Interviewer: The target is an Actinomycetes protein, polyketide cyclase / dehydrase and lipid transport.

Target sequence: MDIAECVTRSCTTGWLDWIHGELWLTPTGLLRRRLTLEESRSHGFGPTVTEPLGRADVAEFDLERLPAEHPTNKVILFAEVSHARLVRGVTAHGLRLRMRDGERHKLLWLTRDPAYRILGEALQAALGDRLHQAAGRLRKA

Starting minibinder: MNLEKRIRLIEKMFMMMTIFTYLMSQLRKGKMSIETVEKLLDKYQELLSKNVDDYDDDDDDDQ

Here is the predicted structure of the unmutated complex.
Amino acid sequence: MDIAECVTRSCTTGWLDWIHGELWLTPTGLLRRRLTLEESRSHGFGPTVTEPLGRADVAEFDLERLPAEHPTNKVILFAEVSHARLVRGVTAHGLRLRMRDGERHKLLWLTRDPAYRILGEALQAALGDRLHQAAGRLRKA
Amino acid sequence: MNLEKRIRLIEKMFMMMTIFTYLMSQLRKGKMSIETVEKLLDKYQELLSKNVDDYDDDDDDDQ
Repeated sequence: MDIAECVTRSCTTGWLDWIHGELWLTPTGLLRRRLTLEESRSHGFGPTVTEPLGRADVAEFDLERLPAEHPTNKVILFAEVSHARLVRGVTAHGLRLRMRDGERHKLLWLTRDPAYRILGEALQAALGDRLHQAAGRLRKA
Repeated sequence: MNLEKRIRLIEKMFMMMTIFTYLMSQLRKGKMSIETVEKLLDKYQELLSKNVDDYDDDDDDDQ
């Protein structure tokens, strides 16, 4: 049984994406599922974040259907990532991915969620030299 | 070069914030259903994201 861990429910896919989603860490990659507005309403409106709470069997996800349900849903396989950059920010942290086929992904989440630490550990293990962390860039003019 | 792209992104972020705030107000007042608000948010996000994907690819490459 492969276990997926939800690491944030405040995940967006760019600065113009204001609807939160879940980001799930699996043994083989990442899944981002957009929350409906109703789901977001049930855990609070706005960018406010709850701690990640969910664990699930990966088999419970329909990985072929997920990308078709909304353009911002994502299924990302670690084996297909050529470069990853984990970025620490003030209000949001982020993960930028370049895929071997040239496709790019941006994932953002609120800094109160534990996803930065969890993903830092998991991505280091899964990606090795393909992962670069941008922590420590503190300059502000 | 990148300055113009950043300005356009910021302008679209303000537009999206204005739209989001308005729609949440309409939802709170009971003037729109949650289904209608969600469809409008998706539509405006899609509309504003046209011609911006290149900008989201990003500036802070640490190459």

All structures and binding changes here are a computational model's predictions, not observations.

What do the binder edits M17N and L48F do in the first round?

Designer: They make a poorer predicted binder, so the start remains the reference. Binder M17 rests against target W18, while L48 only grazes target L16. The variant cannot be placed reliably on the target, leaving it unclear which edit hurts.

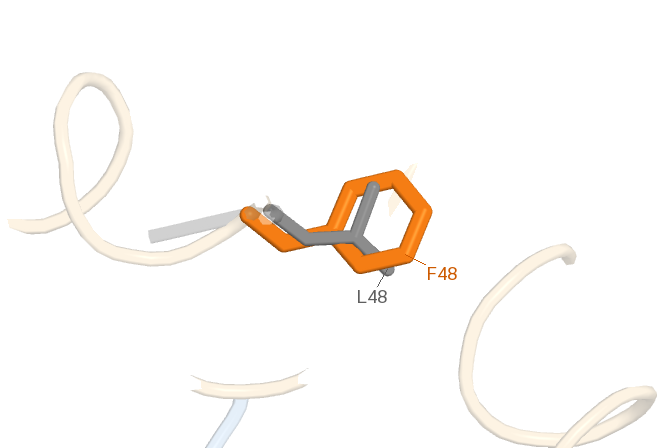
Binder edit L48F, with the old side chain gray and the new one orange; target residues, blue in close-ups, are too distant to appear here. These views use one predicted model apiece and draw its polar contacts as dashes; some don't hold up in repeat predictions, and the text doesn't count them.

Interviewer: What about V52E, D56K and D61A, in the binder's tail?

Designer: This variant underperforms in silico, with no dependable pose. Binder V52 lies against target L16, and D56 and D61 brush target K106 and R85, respectively. A charge beside leucine, or lysine facing lysine, could be unfavorable.

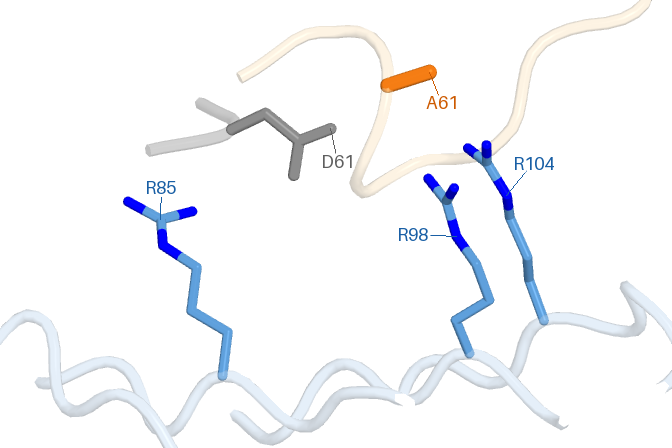
D61A laid onto the reference pose, with target R85, R98 and R104.

Interviewer: And M17S, L27E and Q45S, in the helices?

Designer: The result is a better predicted binder and becomes the reference. In the first helix, S17 still touches target W18, and E27 forms a salt bridge with target R41, where leucine had no lasting contact. In the second, S45 trades glutamine's packing against target L16 and D17 for a hydrogen bond to the L16 backbone. These polar links may explain the gain, though the binder also shifts, bringing its E38 against target I19.

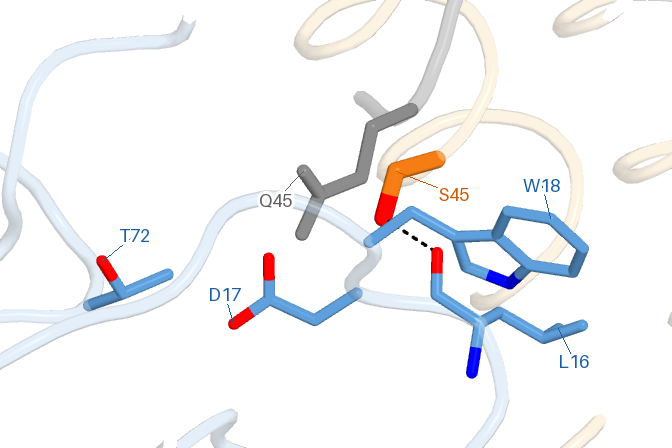
Q45S with target L16, D17, W18 and T72.

Interviewer: How do E38D and D57F fare on that reference?

Designer: The pair outperforms it in silico and is carried forward. Binder D38 keeps the salt bridge to target R34 and the hydrogen bond to the target L37 backbone, despite touching fewer residues. In the tail, F57 gives up aspartate's links to target R96 and finds no steady partner. Elsewhere, the backbone of binder D54 gains a hydrogen bond to target K106, while binder L41 leaves target L37. The contacts don't readily explain the improvement.

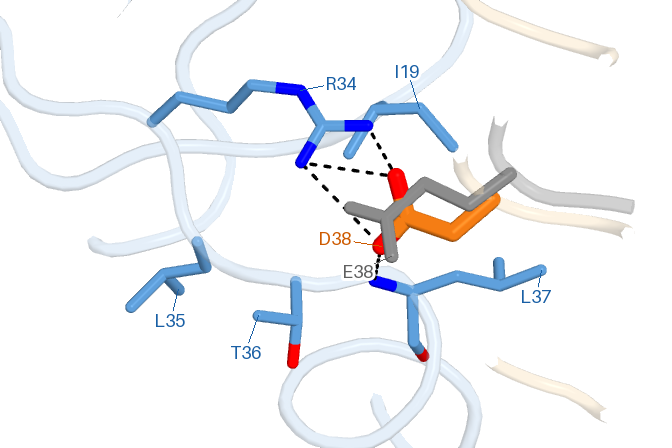
E38D with target I19, R34, L35, T36 and L37.

Interviewer: What happens with E35K, D58T and D62L?

Designer: This is expected to be a stronger binder, and it takes over as the reference. None of the old residues has a steady contact, and the new ones make only glancing ones: K35 with target E38, T58 with target W15, V87 and R96, and L62 with target W15. Binder V52 now meets target L16, and the backbones of binder Y55 and D56 hydrogen-bond to target R96. Perhaps reducing the tail's crowded negative charge helps it settle.

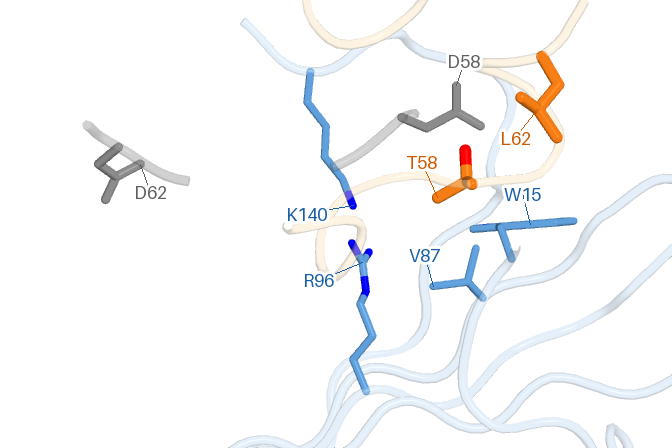
D58T and D62L, with the earlier binder laid onto the new pose, beside target W15, V87, R96 and K140.

Interviewer: Where do K12L, E27M and I34L lead?

Designer: To a far poorer predicted binder, without a reliable pose. In the reference, binder K12 leans on target L16, E27 pairs with target R41, and I34 sits against target L37 and E38. Methionine cannot keep that salt bridge, which is one plausible cost.

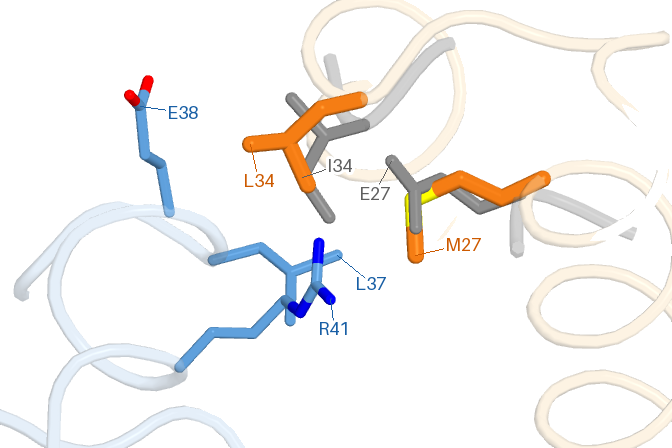
I34L and E27M with target L37, E38 and R41.

Interviewer: How about K12Y, S45A and F57M?

Designer: That combination underperforms badly in silico. Y12 adds a hydrogen bond to the target L16 backbone and packing with target W18, but A45 loses serine's bond to that same backbone. M57 still touches target W15, yet lacks the backbone hydrogen bonds to target W15 and K106 that F57 makes in the current reference. The binder shifts, and its D53 parts from target R104. The losses seem to outweigh the gains, even with a new salt bridge from binder D54 to target K106.

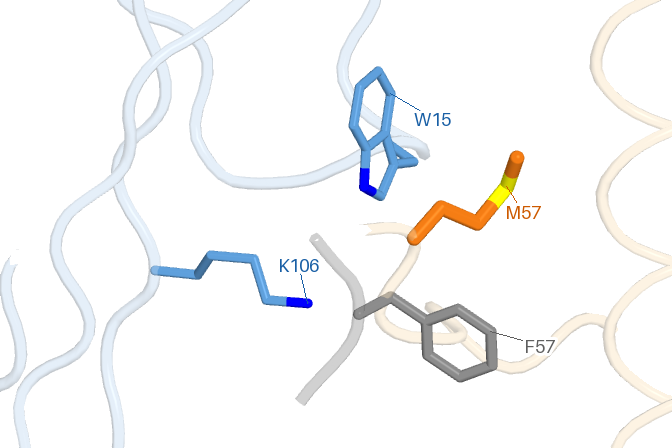
F57M with target W15 and K106.

Interviewer: What does a round of D53F, L62V and Q63R give?

Designer: A binder expected to be much weaker. F53 cannot replace aspartate's salt bridge to target R104, and the faint contacts of binder positions 62 and 63 vanish. As the pose moves, binder D54 also loses its hold on target W15 and K106. This suggests that D53 helps position the tail, though its effect isn't isolated.

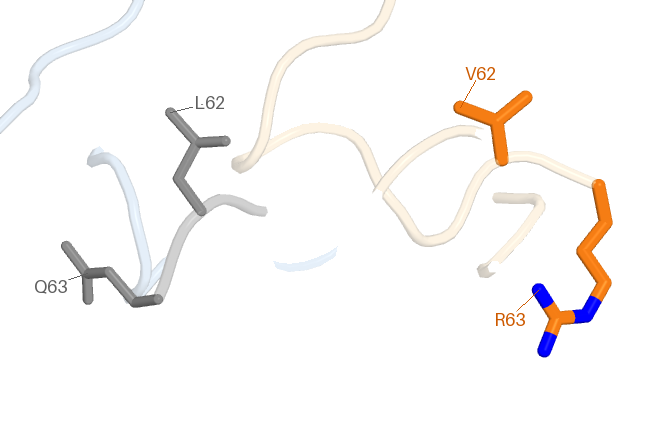
Q63R and L62V, with the earlier binder laid onto the new pose and no target residue near enough to draw.

Interviewer: And D42L, L48F and D60W?

Designer: The variant is a much poorer predicted binder, with no trustworthy placement. Binder D42 forms a salt bridge with target R34 and a hydrogen bond with target H70, and leucine's side chain can make neither. D60W removes a side chain bonded to the target R137 backbone. L48F again adds bulk near target L16, so any of the three may contribute.

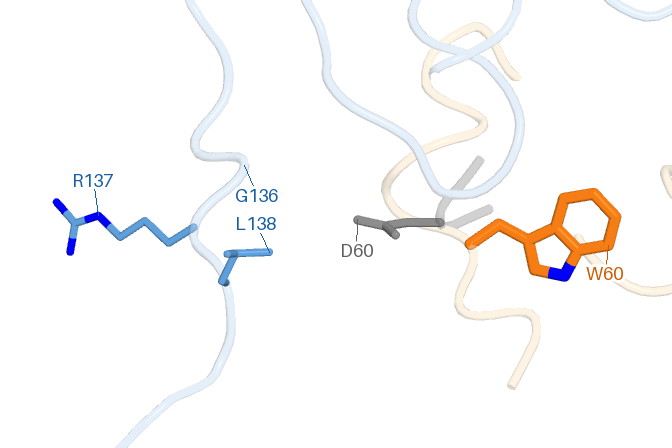
D60W with target G136, R137 and L138.

Interviewer: What comes of K35N, L48G and D54Q?

Designer: In silico, they underperform by a wide margin, and the pose is uncertain. Binder K35 and L48 hardly reach the target, but D54 lies against target W15 and hydrogen-bonds to its backbone and to target K106. The longer glutamine may not fit that arrangement, and glycine may destabilize the binder's second helix.

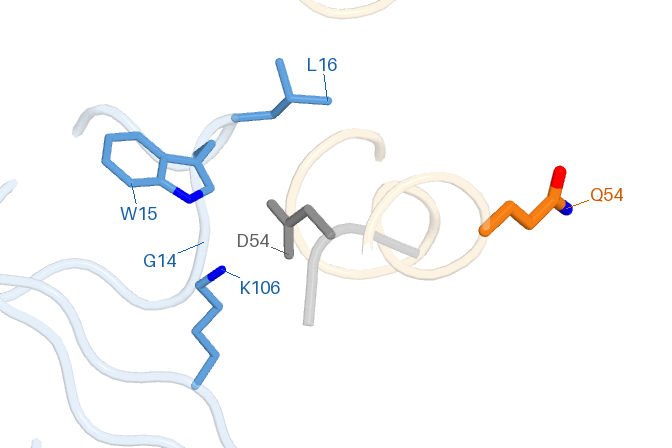
D54Q laid onto the reference pose, with target G14, W15, L16 and K106.

Interviewer: Suppose the edits are R6Q, M16V and L62F?

Designer: Then the binder is expected to be far weaker, and no clear pose emerges. Binder R6 has no steady partner and L62 only skims target W15, whereas M16 packs against target W18. Valine is shorter than methionine and less suited to a helix, so it may fit that tryptophan poorly.

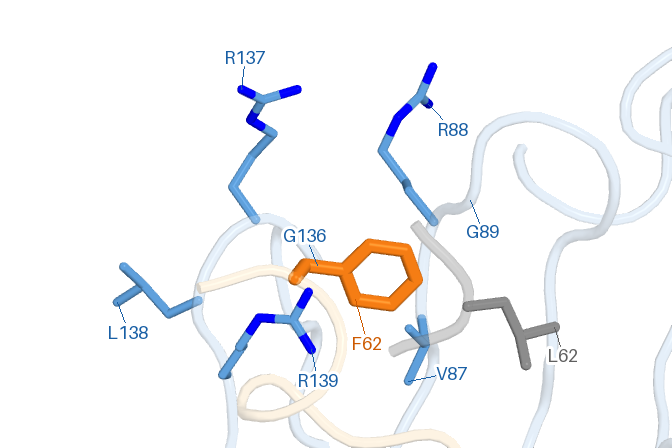
L62F laid onto the reference pose, with target V87 to G89 and G136 to R139.

Interviewer: And R6Q with M16F and D38Y?

Designer: That is also a far poorer predicted binder, lacking a credible pose. Tyrosine removes the charge that pairs binder D38 with target R34 and adds bulk beside target L37. Phenylalanine, like valine, may lack methionine's flexibility against target W18, but both rounds also carry R6Q, so the cause stays open.

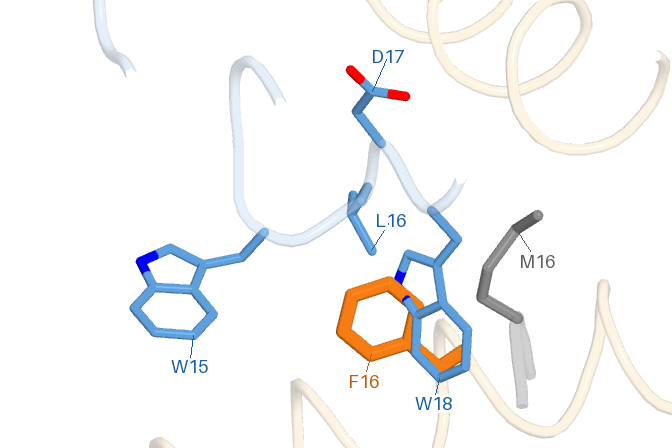
M16F laid onto the reference pose, with target W15, L16, D17 and W18.

Interviewer: What do S45H and D54P do?

Designer: They underperform severely in silico, leaving the placement unresolved. Both original residues hydrogen-bond to the backbone of one target loop, S45 at L16 and D54 at W15. Histidine may be too large for serine's spot, while proline constrains the tail and has no backbone NH to donate.

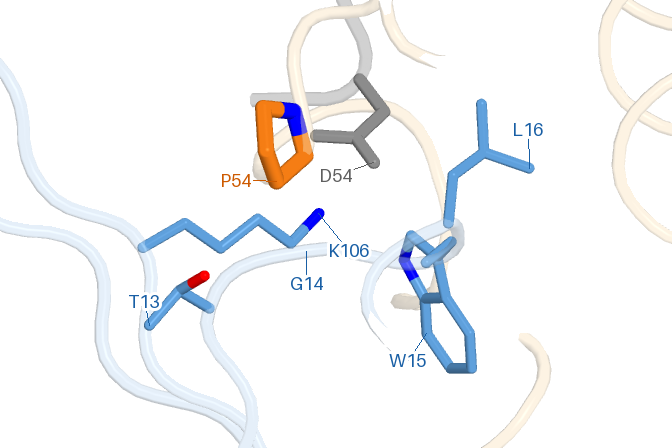
D54P laid onto the reference pose, with target T13 to L16 and K106.

Interviewer: How do M24W, L41I and Y55R compare?

Designer: The expectation is a much weaker binder. W24 makes fuller contact with target L37, and I41 keeps the contact with target I19. But R55 loses tyrosine's packing against target R96 and R104, along with its backbone hydrogen bonds to target R96 and K106. The pose shifts and neighboring tail contacts go too. That basic patch plausibly repels arginine.

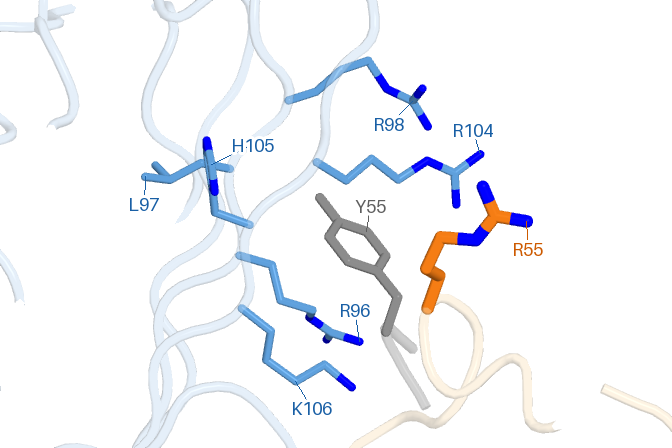
Y55R with target R96 to R98 and R104 to K106.

Interviewer: What about L9I, M13E and S49A?

Designer: They give a much poorer predicted binder that cannot be positioned with confidence. Binder L9 touches target L16, S49 grazes it, and M13 lies across target W15 and L16. Putting glutamate's charge against those hydrophobic side chains is a likely penalty.

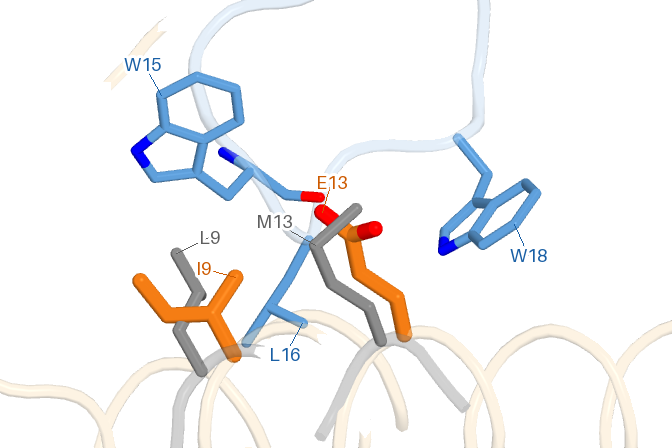
M13E and L9I with target W15, L16 and W18.

Interviewer: And D38Q, D42Y and F57V?

Designer: This set greatly underperforms in silico, with no convincing pose. It removes both binder salt bridges to target R34 and the aromatic ring resting on target W15. Tyrosine may also crowd target H70, but these effects can't be separated.

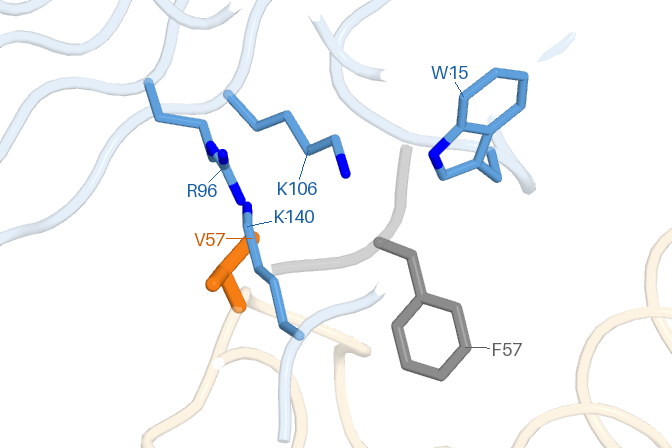
F57V laid onto the reference pose, with target W15, R96, K106 and K140.

Interviewer: What happens with M13I and D42Q?

Designer: The variant is a better predicted binder and becomes the reference. I13 stays hydrophobic and keeps contact with target W15, though not L16. Q42 replaces the salt bridge to target R34 with a hydrogen bond and retains the bond to target H70, suggesting that this position needs hydrogen bonding more than charge. Binder D56 and D60 each lose a contact, so the source of the gain isn't evident.

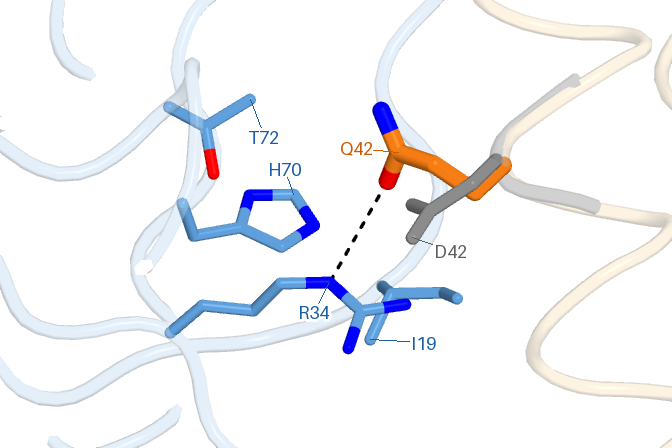
D42Q with target I19, R34, H70 and T72.

Interviewer: Which design is best overall?

Designer: That one, carrying M13I, M17S, L27E, E35K, E38D, D42Q, Q45S, D57F, D58T and D62L. It is expected to be a far stronger binder than the start, and its interface is modelled with confidence.

Final sequence: MNLEKRIRLIEKIFMMSTIFTYLMSQERKGKMSIKTVDKLLQKYSELLSKNVDDYDFTDDDLQ

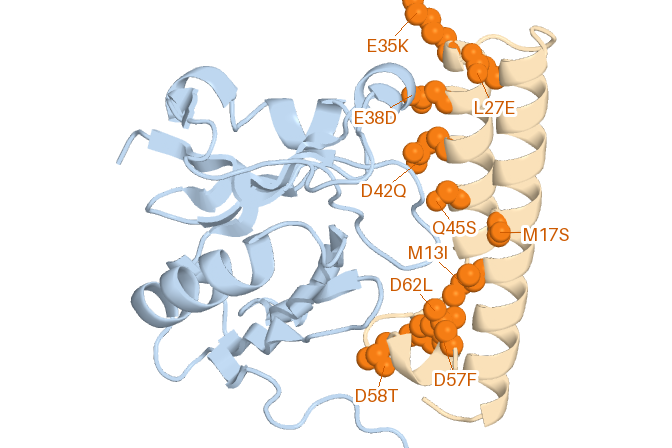
The final complex, with the target pale blue, the binder pale orange and side chains that differ from the start as orange spheres.

Interviewer: What does this target want from a binder?

Designer: Since the edits come in groups, each preference is an inference. The predictions favor a mostly hydrophobic first-helix face, with binder L9, K12, I13, M16, S17 and F20 covering target W15, L16 and W18. Binder M24, I34 and V37 gather around target L37, and L41 meets target I19.

Around that packing, they favor well-matched polar groups: acidic E27 and D38 for target R41 and R34, a hydrogen-bonding Q42 for target R34 and H70, and a small S45 for the target L16 backbone.

In the tail, they favor acidic D53 and D56 for target R104 and R96, D54 bonded to target W15 and K106, and aromatic Y55 and F57 against the target's arginines and W15, respectively.

They disfavor charge at binder position 13, arginine at 55, bulky rings at 38, 42 or 45, and giving up the polar links at 27, 45, 53 and 54.